# Designing a minibinder for an SMI1/KNR4 family protein

An aspartate stands out beside the hydrophobic side chains of this mostly helical site on the target, an SMI1/KNR4 family protein from Pseudomonadota. The binder has 63 residues and meets the site with two helices. All structures and changes in binding here come from computation, not experiment.

Target sequence: MSPVPASEIDSLEQRLGCAIPPLLRTYHEHIGTLELAETLCSVQPASYVAIEPLIDAYPGITDLLEDLPDSDELRNLVDQLIAFGDYLGNGNLWCFHRVTGEVWYFDHDCPPMLTQMFSDVGQYLDLIMFKCLLTVHGEEDNEEMLREKLGDALVEKWMY

Starting binder: MTEEDKKEVPFLLKLFNKLVKKAKELQKDEFEDDDDDIEDELKETKEELYEIYEEIRELLSKQ

The predicted pose of the binder on its target:
Amino acid sequence: MSPVPASEIDSLEQRLGCAIPPLLRTYHEHIGTLELAETLCSVQPASYVAIEPLIDAYPGITDLLEDLPDSDELRNLVDQLIAFGDYLGNGNLWCFHRVTGEVWYFDHDCPPMLTQMFSDVGQYLDLIMFKCLLTVHGEEDNEEMLREKLGDALVEKWMY
Amino acid sequence: MTEEDKKEVPFLLKLFNKLVKKAKELQKDEFEDDDDDIEDELKETKEELYEIYEEIRELLSKQ
């Protein structure tokens, strides 16, 4: 893993039509690919997920949207989300909102399809680091601590 | 957050990432070799990780 040149991140932002969240940019400029707590996020299209619009990252979402009644709000939201990472390689994706920087979780399998998890990438990174601490202490299954940190609804969405 | 704090965040993130990897390697070495020095180093690494995590959280909360 290598730090990403600023010029590559600039090129990515030009293709996206928006900036990536500053903390996410900082991480990639100084460290590179985030591969912690079974989450993979990479500016470079290396392995599983590139940073790209959600509709490009999971093209089948167009079929899911066509089947949903009263889905105009959901379609508008999907258009604003940029996938930036996966979890366990299971087809679910972490996304940020291009305008607000809020972090959403895309679940391809279990409703609701989109859940707002965090107000910003800083909270996302806090969770990732917290899970790393749990793992190195042999506490990766400590659901009570995760529920205290996230609340029950979010833990059930992300952990399972 | 001061300008010094802003420079410290990427350094601490880089250190956190490095120490997570170190802890995982030490856990592997401890399983293969029951050495008290490896156990002590793993314990110290875990303690340092927690301190760095809390420092990053504190710095980010100043924004």

Each variant makes substitutions in the template, the best binder so far.

1. Problem: What happens on changing tyrosine 53 to leucine, in helix 2? Solution: Predicted affinity decreases sharply. The tyrosine hydrogen-bonds to target Asp126 and Lys149 and rests against Met129, Phe130 and Leu133. Leucine has neither ring nor hydroxyl, a likely cause, although the variant cannot be placed reliably on the target.

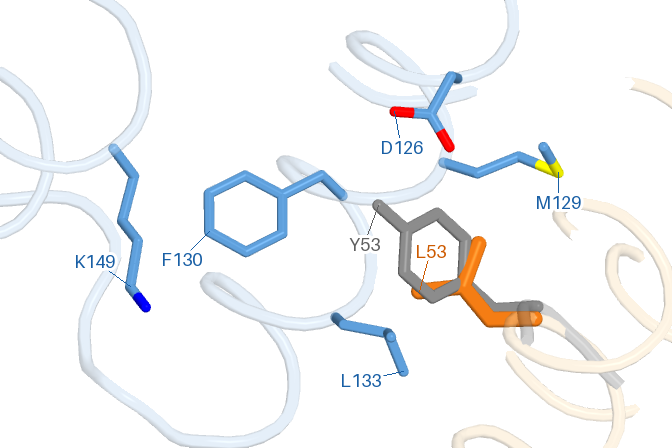
Tyrosine 53 (gray, old) to leucine (orange, new), with target Asp126, Met129, Phe130, Leu133 and Lys149 (blue). The close-ups each come from a single predicted structure, whose polar contacts are dashed; a bond that most other predictions lack is treated as absent in the text.

2. Problem: What about lysine 46 to arginine with tyrosine 50 to methionine, both in helix 2? Solution: Predicted binding is improved, and this variant becomes the template. Arg46 keeps the contact with target His137 and adds a hydrogen bond to the Val136 backbone. Met50 settles against target Leu133, which the tyrosine only grazes, and binder Gln27 gains a bond to the target's Thr135 backbone. Either substitution could be responsible.

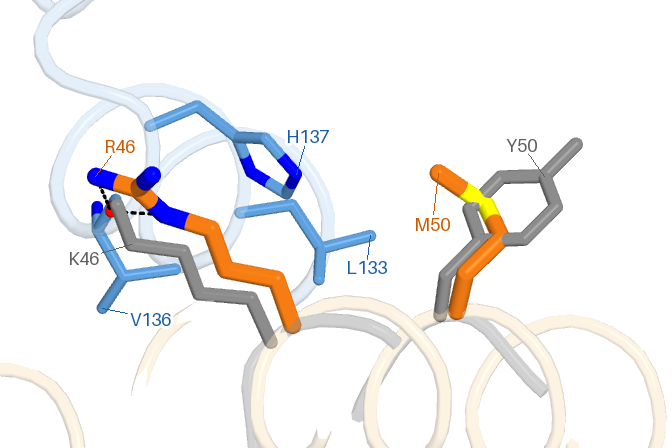
Lysine 46 to arginine and tyrosine 50 to methionine, with target Leu133, Val136 and His137.

3. Problem: How does phenylalanine 16 to tyrosine (helix 1) fare with leucine 60 to asparagine (helix 2)? Solution: The variant ranks far worse. Tyr16 hydrogen-bonds to the target's Met129 backbone but loses Cys132, while Asn60 only brushes target Leu23, which the leucine lies against. Both put polar groups at hydrophobic contacts, so either may be costly.

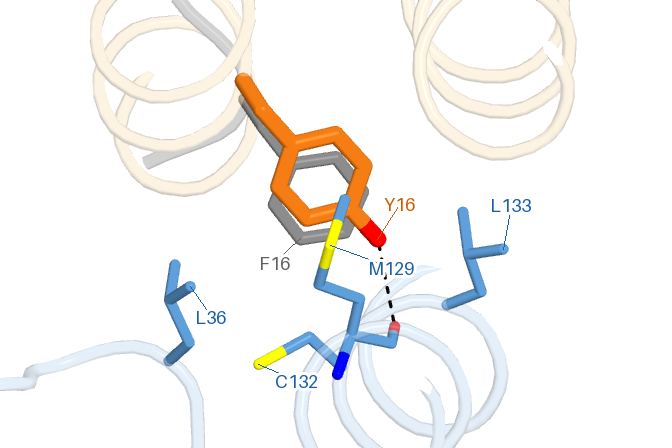
Phenylalanine 16 to tyrosine, with target Leu36, Met129, Cys132 and Leu133.

4. Problem: What follows from lysine 28 to arginine, in helix 1? Solution: Predicted binding is essentially unchanged. Neither side chain makes lasting contact with the target.

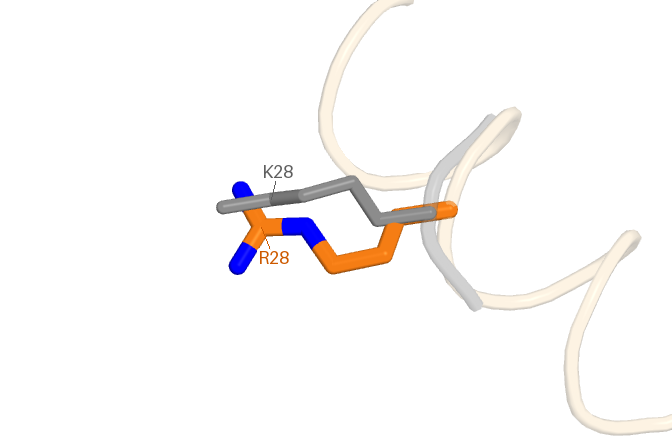
Lysine 28 to arginine, with no target residue near enough to draw.

5. Problem: What do lysine 14 to arginine and lysine 21 to leucine do in helix 1? Solution: Predicted affinity stays about level. Arg14 still touches target His30 but loses the bond to its backbone and the contact with Ile31. Binder position 21 hardly meets the target in either form.

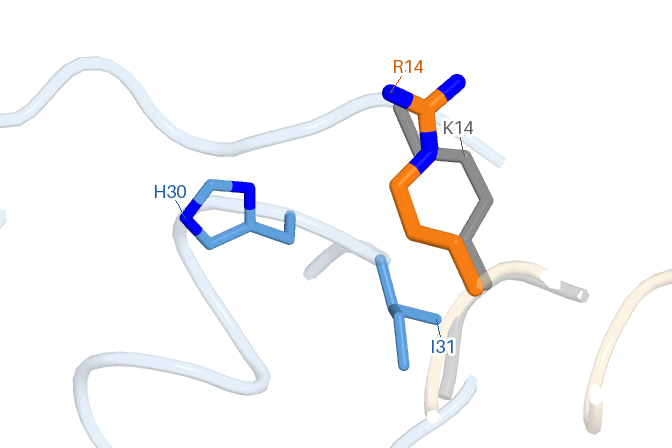
Lysine 14 to arginine, with target His30 and Ile31.

6. Problem: What is the effect of proline 10 to alanine, in helix 1? Solution: Predicted affinity increases, and the substitution is carried forward. The proline touches target Thr26 and His30, whereas alanine sits against Tyr27. Binder Met1 now reaches target Leu23, and binder Lys6 reaches target Pro22 and Leu23, although Met50 leaves target Leu133. Alanine suits a helix better than proline and may let this end settle closer.

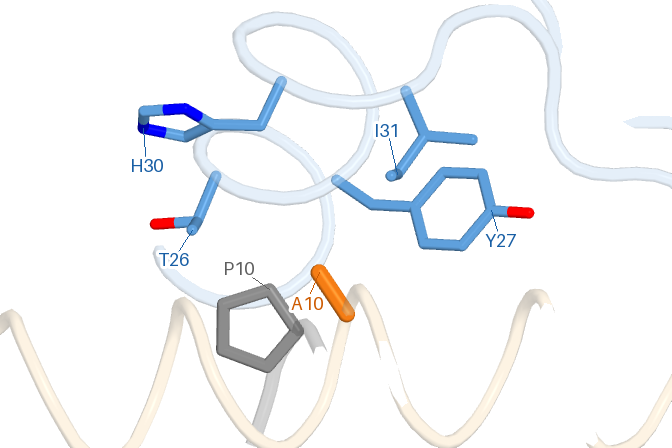
Proline 10 to alanine, with target Thr26, Tyr27, His30 and Ile31.

7. Problem: What about asparagine 17 to aspartate (helix 1) with leucine 49 to asparagine (helix 2)? Solution: Predicted binding is reduced. Asp17 touches target Leu34 but loses the hydrogen bond to the Glu35 backbone, and Asn49 brings a polar amide against target Leu133. Either could explain the decline.

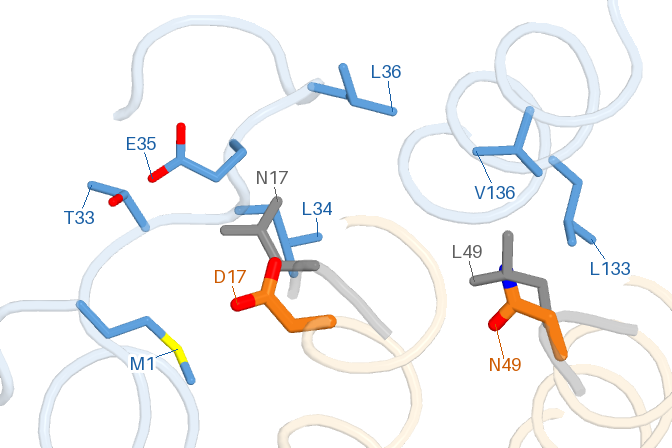
Asparagine 17 to aspartate and leucine 49 to asparagine, with target Leu34, Glu35, Leu133 and Val136.

8. Problem: How does leucine 60 to tyrosine fare? Solution: It ranks worse. Tyr60 keeps the contacts with target Leu23 and Gly122 and adds hydrogen bonds to Asp126 and the Gly122 backbone. However, binder Lys6 loses target Pro22, Leu23 and Thr26, suggesting that the larger ring shifts how helix 1 sits.

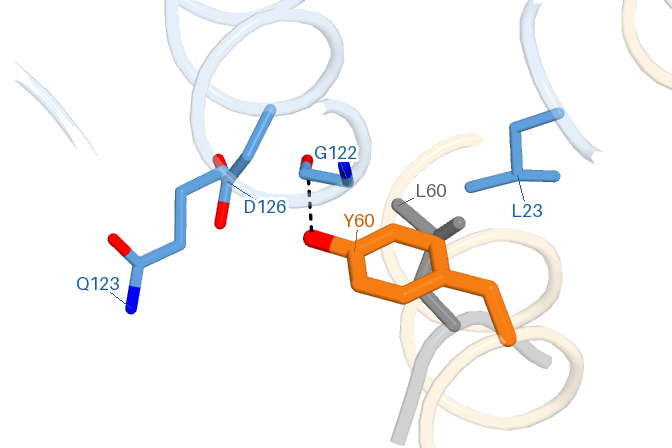
Leucine 60 to tyrosine, with target Leu23, Gly122, Gln123 and Asp126.

9. Problem: What comes of methionine 1 to tyrosine, at the chain's start, with lysine 6 to serine in helix 1? Solution: Predicted affinity decreases greatly. Tyr1 keeps little of methionine's contact with target Leu23. Ser6 hydrogen-bonds to target Thr26 but gives up Pro22 and Leu23. Uncovering this hydrophobic patch probably matters, though the two effects cannot be separated.

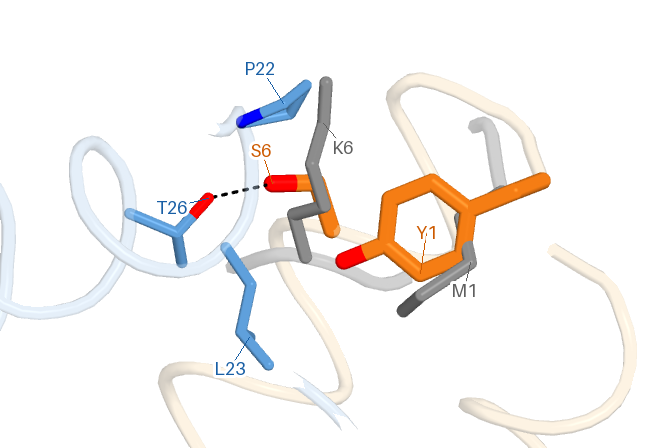
Methionine 1 to tyrosine and lysine 6 to serine, with target Pro22, Leu23 and Thr26.

10. Problem: What if tyrosine 53 to histidine accompanies leucine 60 to asparagine? Solution: Predicted binding is much reduced. His53 retains the bond to target Asp126 and the hydrophobic neighbors, but loses the bond to Lys149. Asn60 only skims target Leu23 and Gly122. Both losses may contribute.

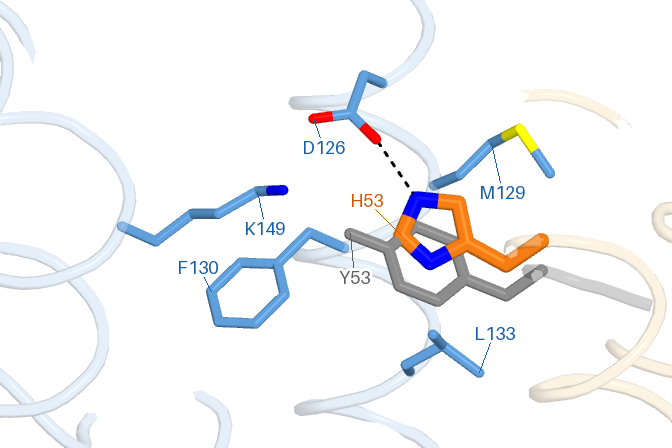
Tyrosine 53 to histidine, with target Asp126, Met129, Phe130, Leu133 and Lys149.

11. Problem: What does lysine 7 to isoleucine do in helix 1? Solution: The variant ranks about the same. Both side chains lean on target His30, so that contact apparently needs no charge.

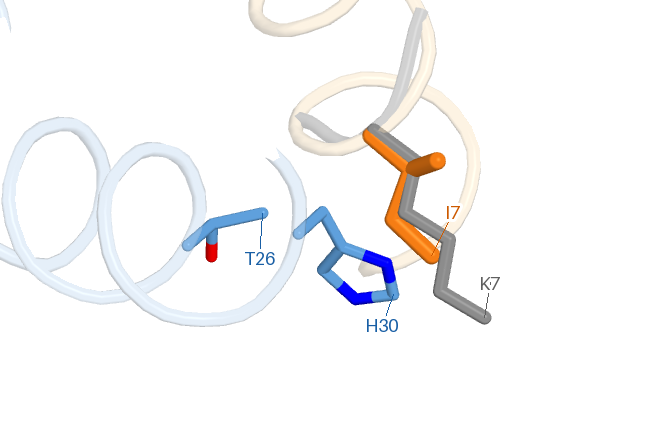
Lysine 7 to isoleucine, with target Thr26 and His30.

12. Problem: How does arginine 57 to threonine fare with leucine 60 to tyrosine, both in helix 2? Solution: Predicted affinity decreases steeply. Short, neutral threonine loses the salt bridge to target Asp126, while Tyr60 again bonds to the target's Gly122 backbone. Tyr60 alone costs less in variant 8, which suggests that the salt bridge matters.

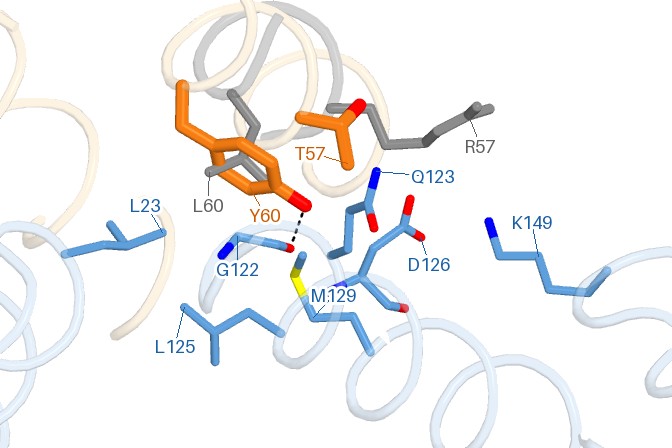
Arginine 57 to threonine and leucine 60 to tyrosine, with target Leu23, Gly122, Asp126 and Lys149.

13. Problem: What follows from lysine 14 to glutamine? Solution: Predicted binding is about unchanged. Glutamine preserves lysine's contact with target Ile31.

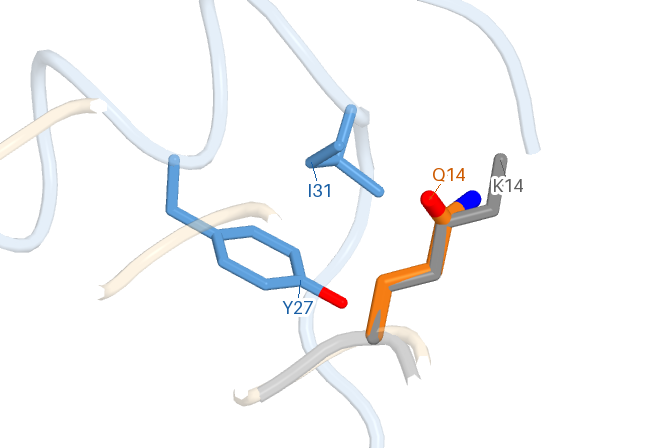
Lysine 14 to glutamine, with target Tyr27 and Ile31.

14. Problem: What about lysine 24 to isoleucine, in helix 1? Solution: Predicted affinity hardly moves. Both residues lie at the edge of the interface, just grazing target Val136.

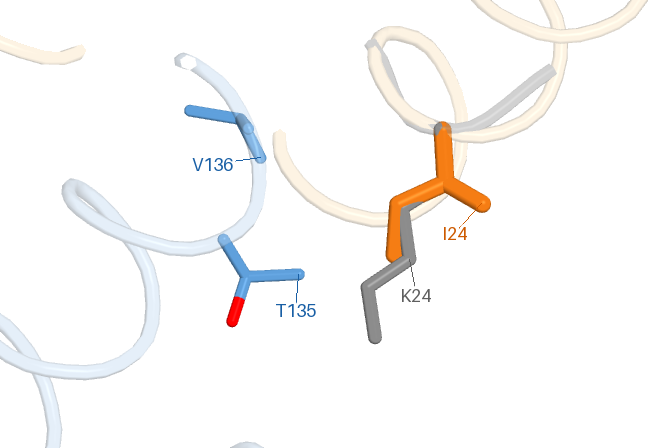
Lysine 24 to isoleucine, with target Thr135 and Val136.

15. Problem: What do asparagine 17 to glutamate and glutamine 27 to arginine do in helix 1? Solution: The pair ranks roughly level with the template. Glu17 keeps the bond to the target's Glu35 backbone and adds contacts along Leu34 to Leu36, so negative charge alone seems unlikely to explain variant 7. Arg27 keeps the backbone bond to target Thr135 and still touches Val136, though without bonding to it.

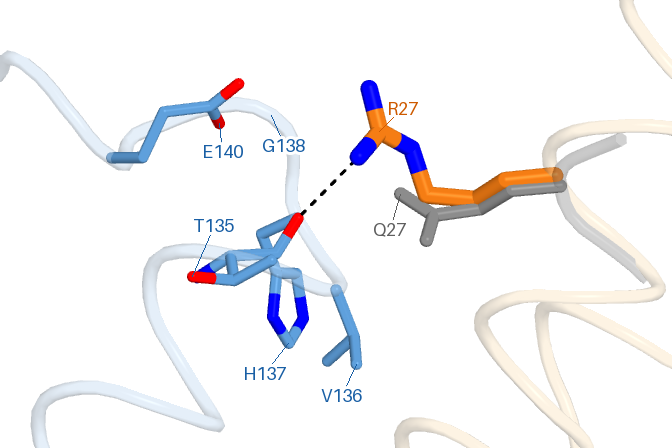
Glutamine 27 to arginine, with target Thr135, Val136 and His137.

16. Problem: What is the effect of arginine 46 to glutamine? Solution: Predicted binding is practically unchanged. Glutamine also bonds to the target's Val136 backbone and touches His137, so the positive charge appears dispensable.

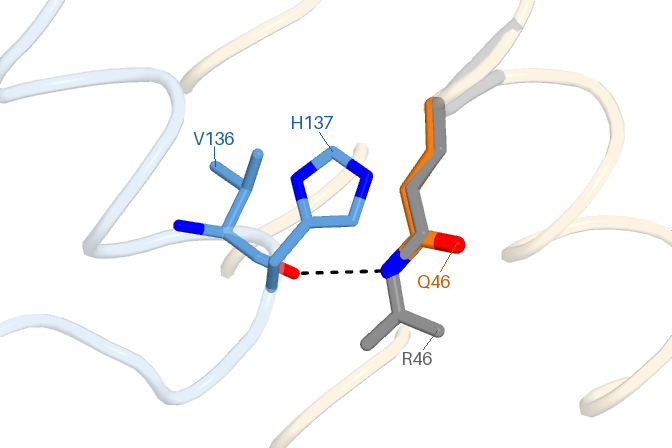
Arginine 46 to glutamine, with target Val136 and His137.

17. Problem: How do glutamate 3 to glutamine and phenylalanine 11 to tryptophan fare in helix 1? Solution: Predicted affinity remains similar. Binder position 3 stays marginal to the interface, and Trp11 keeps target Ile31 while losing His30.

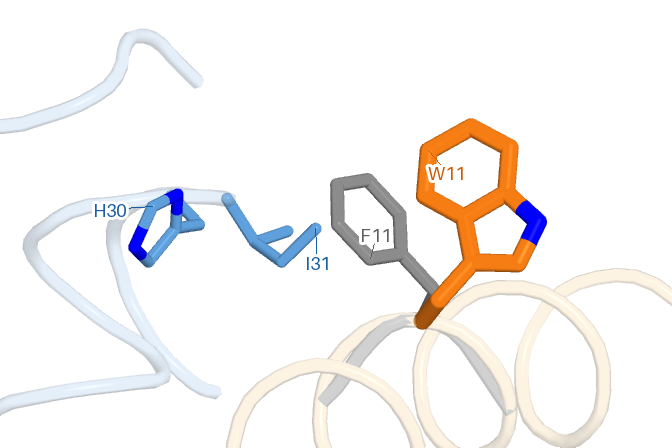
Phenylalanine 11 to tryptophan, with target His30 and Ile31.

18. Problem: What if arginine 46 to glutamate accompanies tyrosine 53 to histidine? Solution: The variant ranks far worse. Glu46 loses the backbone bond to target Val136, and binder Gln27 loses its bond to target Thr135. His53 again lacks the bond to target Lys149. Histidine is a shared suspect with variant 10, but neither variant tests it alone.

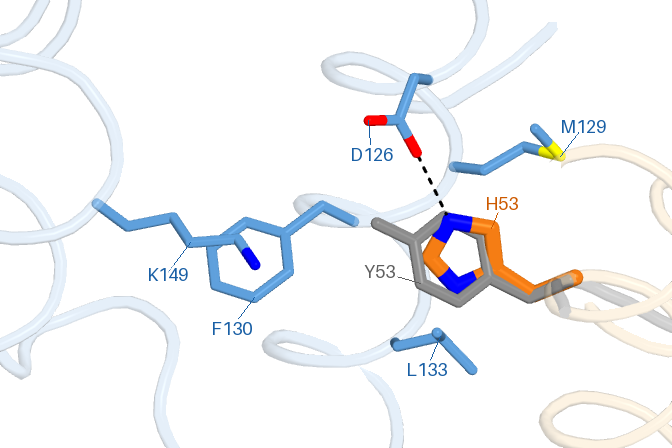
Tyrosine 53 to histidine, beside target Asp126, Met129, Phe130, Leu133 and Lys149.

19. Problem: What comes of leucine 13 to phenylalanine, in helix 1? Solution: Predicted binding is reduced. The ring keeps target Tyr27, Leu125 and Met129 and adds Ile31, but binder Met1 and Lys6 lose contacts at the target's Pro22 and Leu23 patch. The extra bulk may displace the start of the helix.

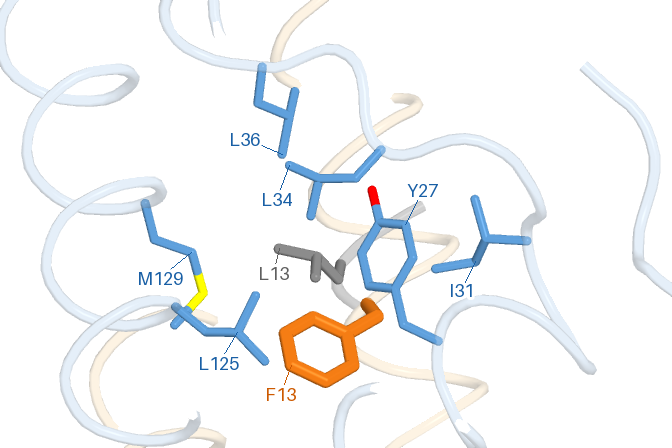
Leucine 13 to phenylalanine, with target Tyr27, Ile31, Leu125 and Met129.

The best design is variant 6, which combines proline 10 to alanine, lysine 46 to arginine and tyrosine 50 to methionine. It ranks far better than the start, and its interface is predicted with confidence.

Final binder: MTEEDKKEVAFLLKLFNKLVKKAKELQKDEFEDDDDDIEDELKETREELMEIYEEIRELLSKQ

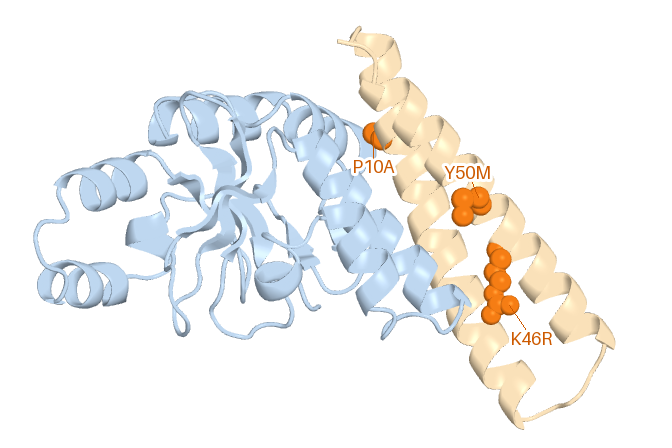
The final complex, with the target pale blue, the binder pale orange and the substituted side chains as orange spheres.

Against this target, the predictions favor a hydrophobic center bordered by polar anchors. On helix 2, they favor a tyrosine at 53, bonding to target Asp126 and Lys149, and an arginine at 57 paired with that aspartate. Nonpolar binder Leu13, Phe16 and Ile56 surround target Met129. Alanine is preferred to proline at binder position 10, with Met1, Lys6 and Leu60 covering target Leu23. Binder positions 17, 27 and 46 suit polar side chains that hydrogen-bond to the target backbone, while 7, 14, 24 and 28 tolerate the substitutions tried.

The predictions disfavor leucine at 53, aromatic bulk at 13 or 60, and combinations that shorten 6, 53 or 57 or put polar groups against hydrophobic patches. Added contacts should be weighed against those lost elsewhere, especially at target Pro22 and Leu23.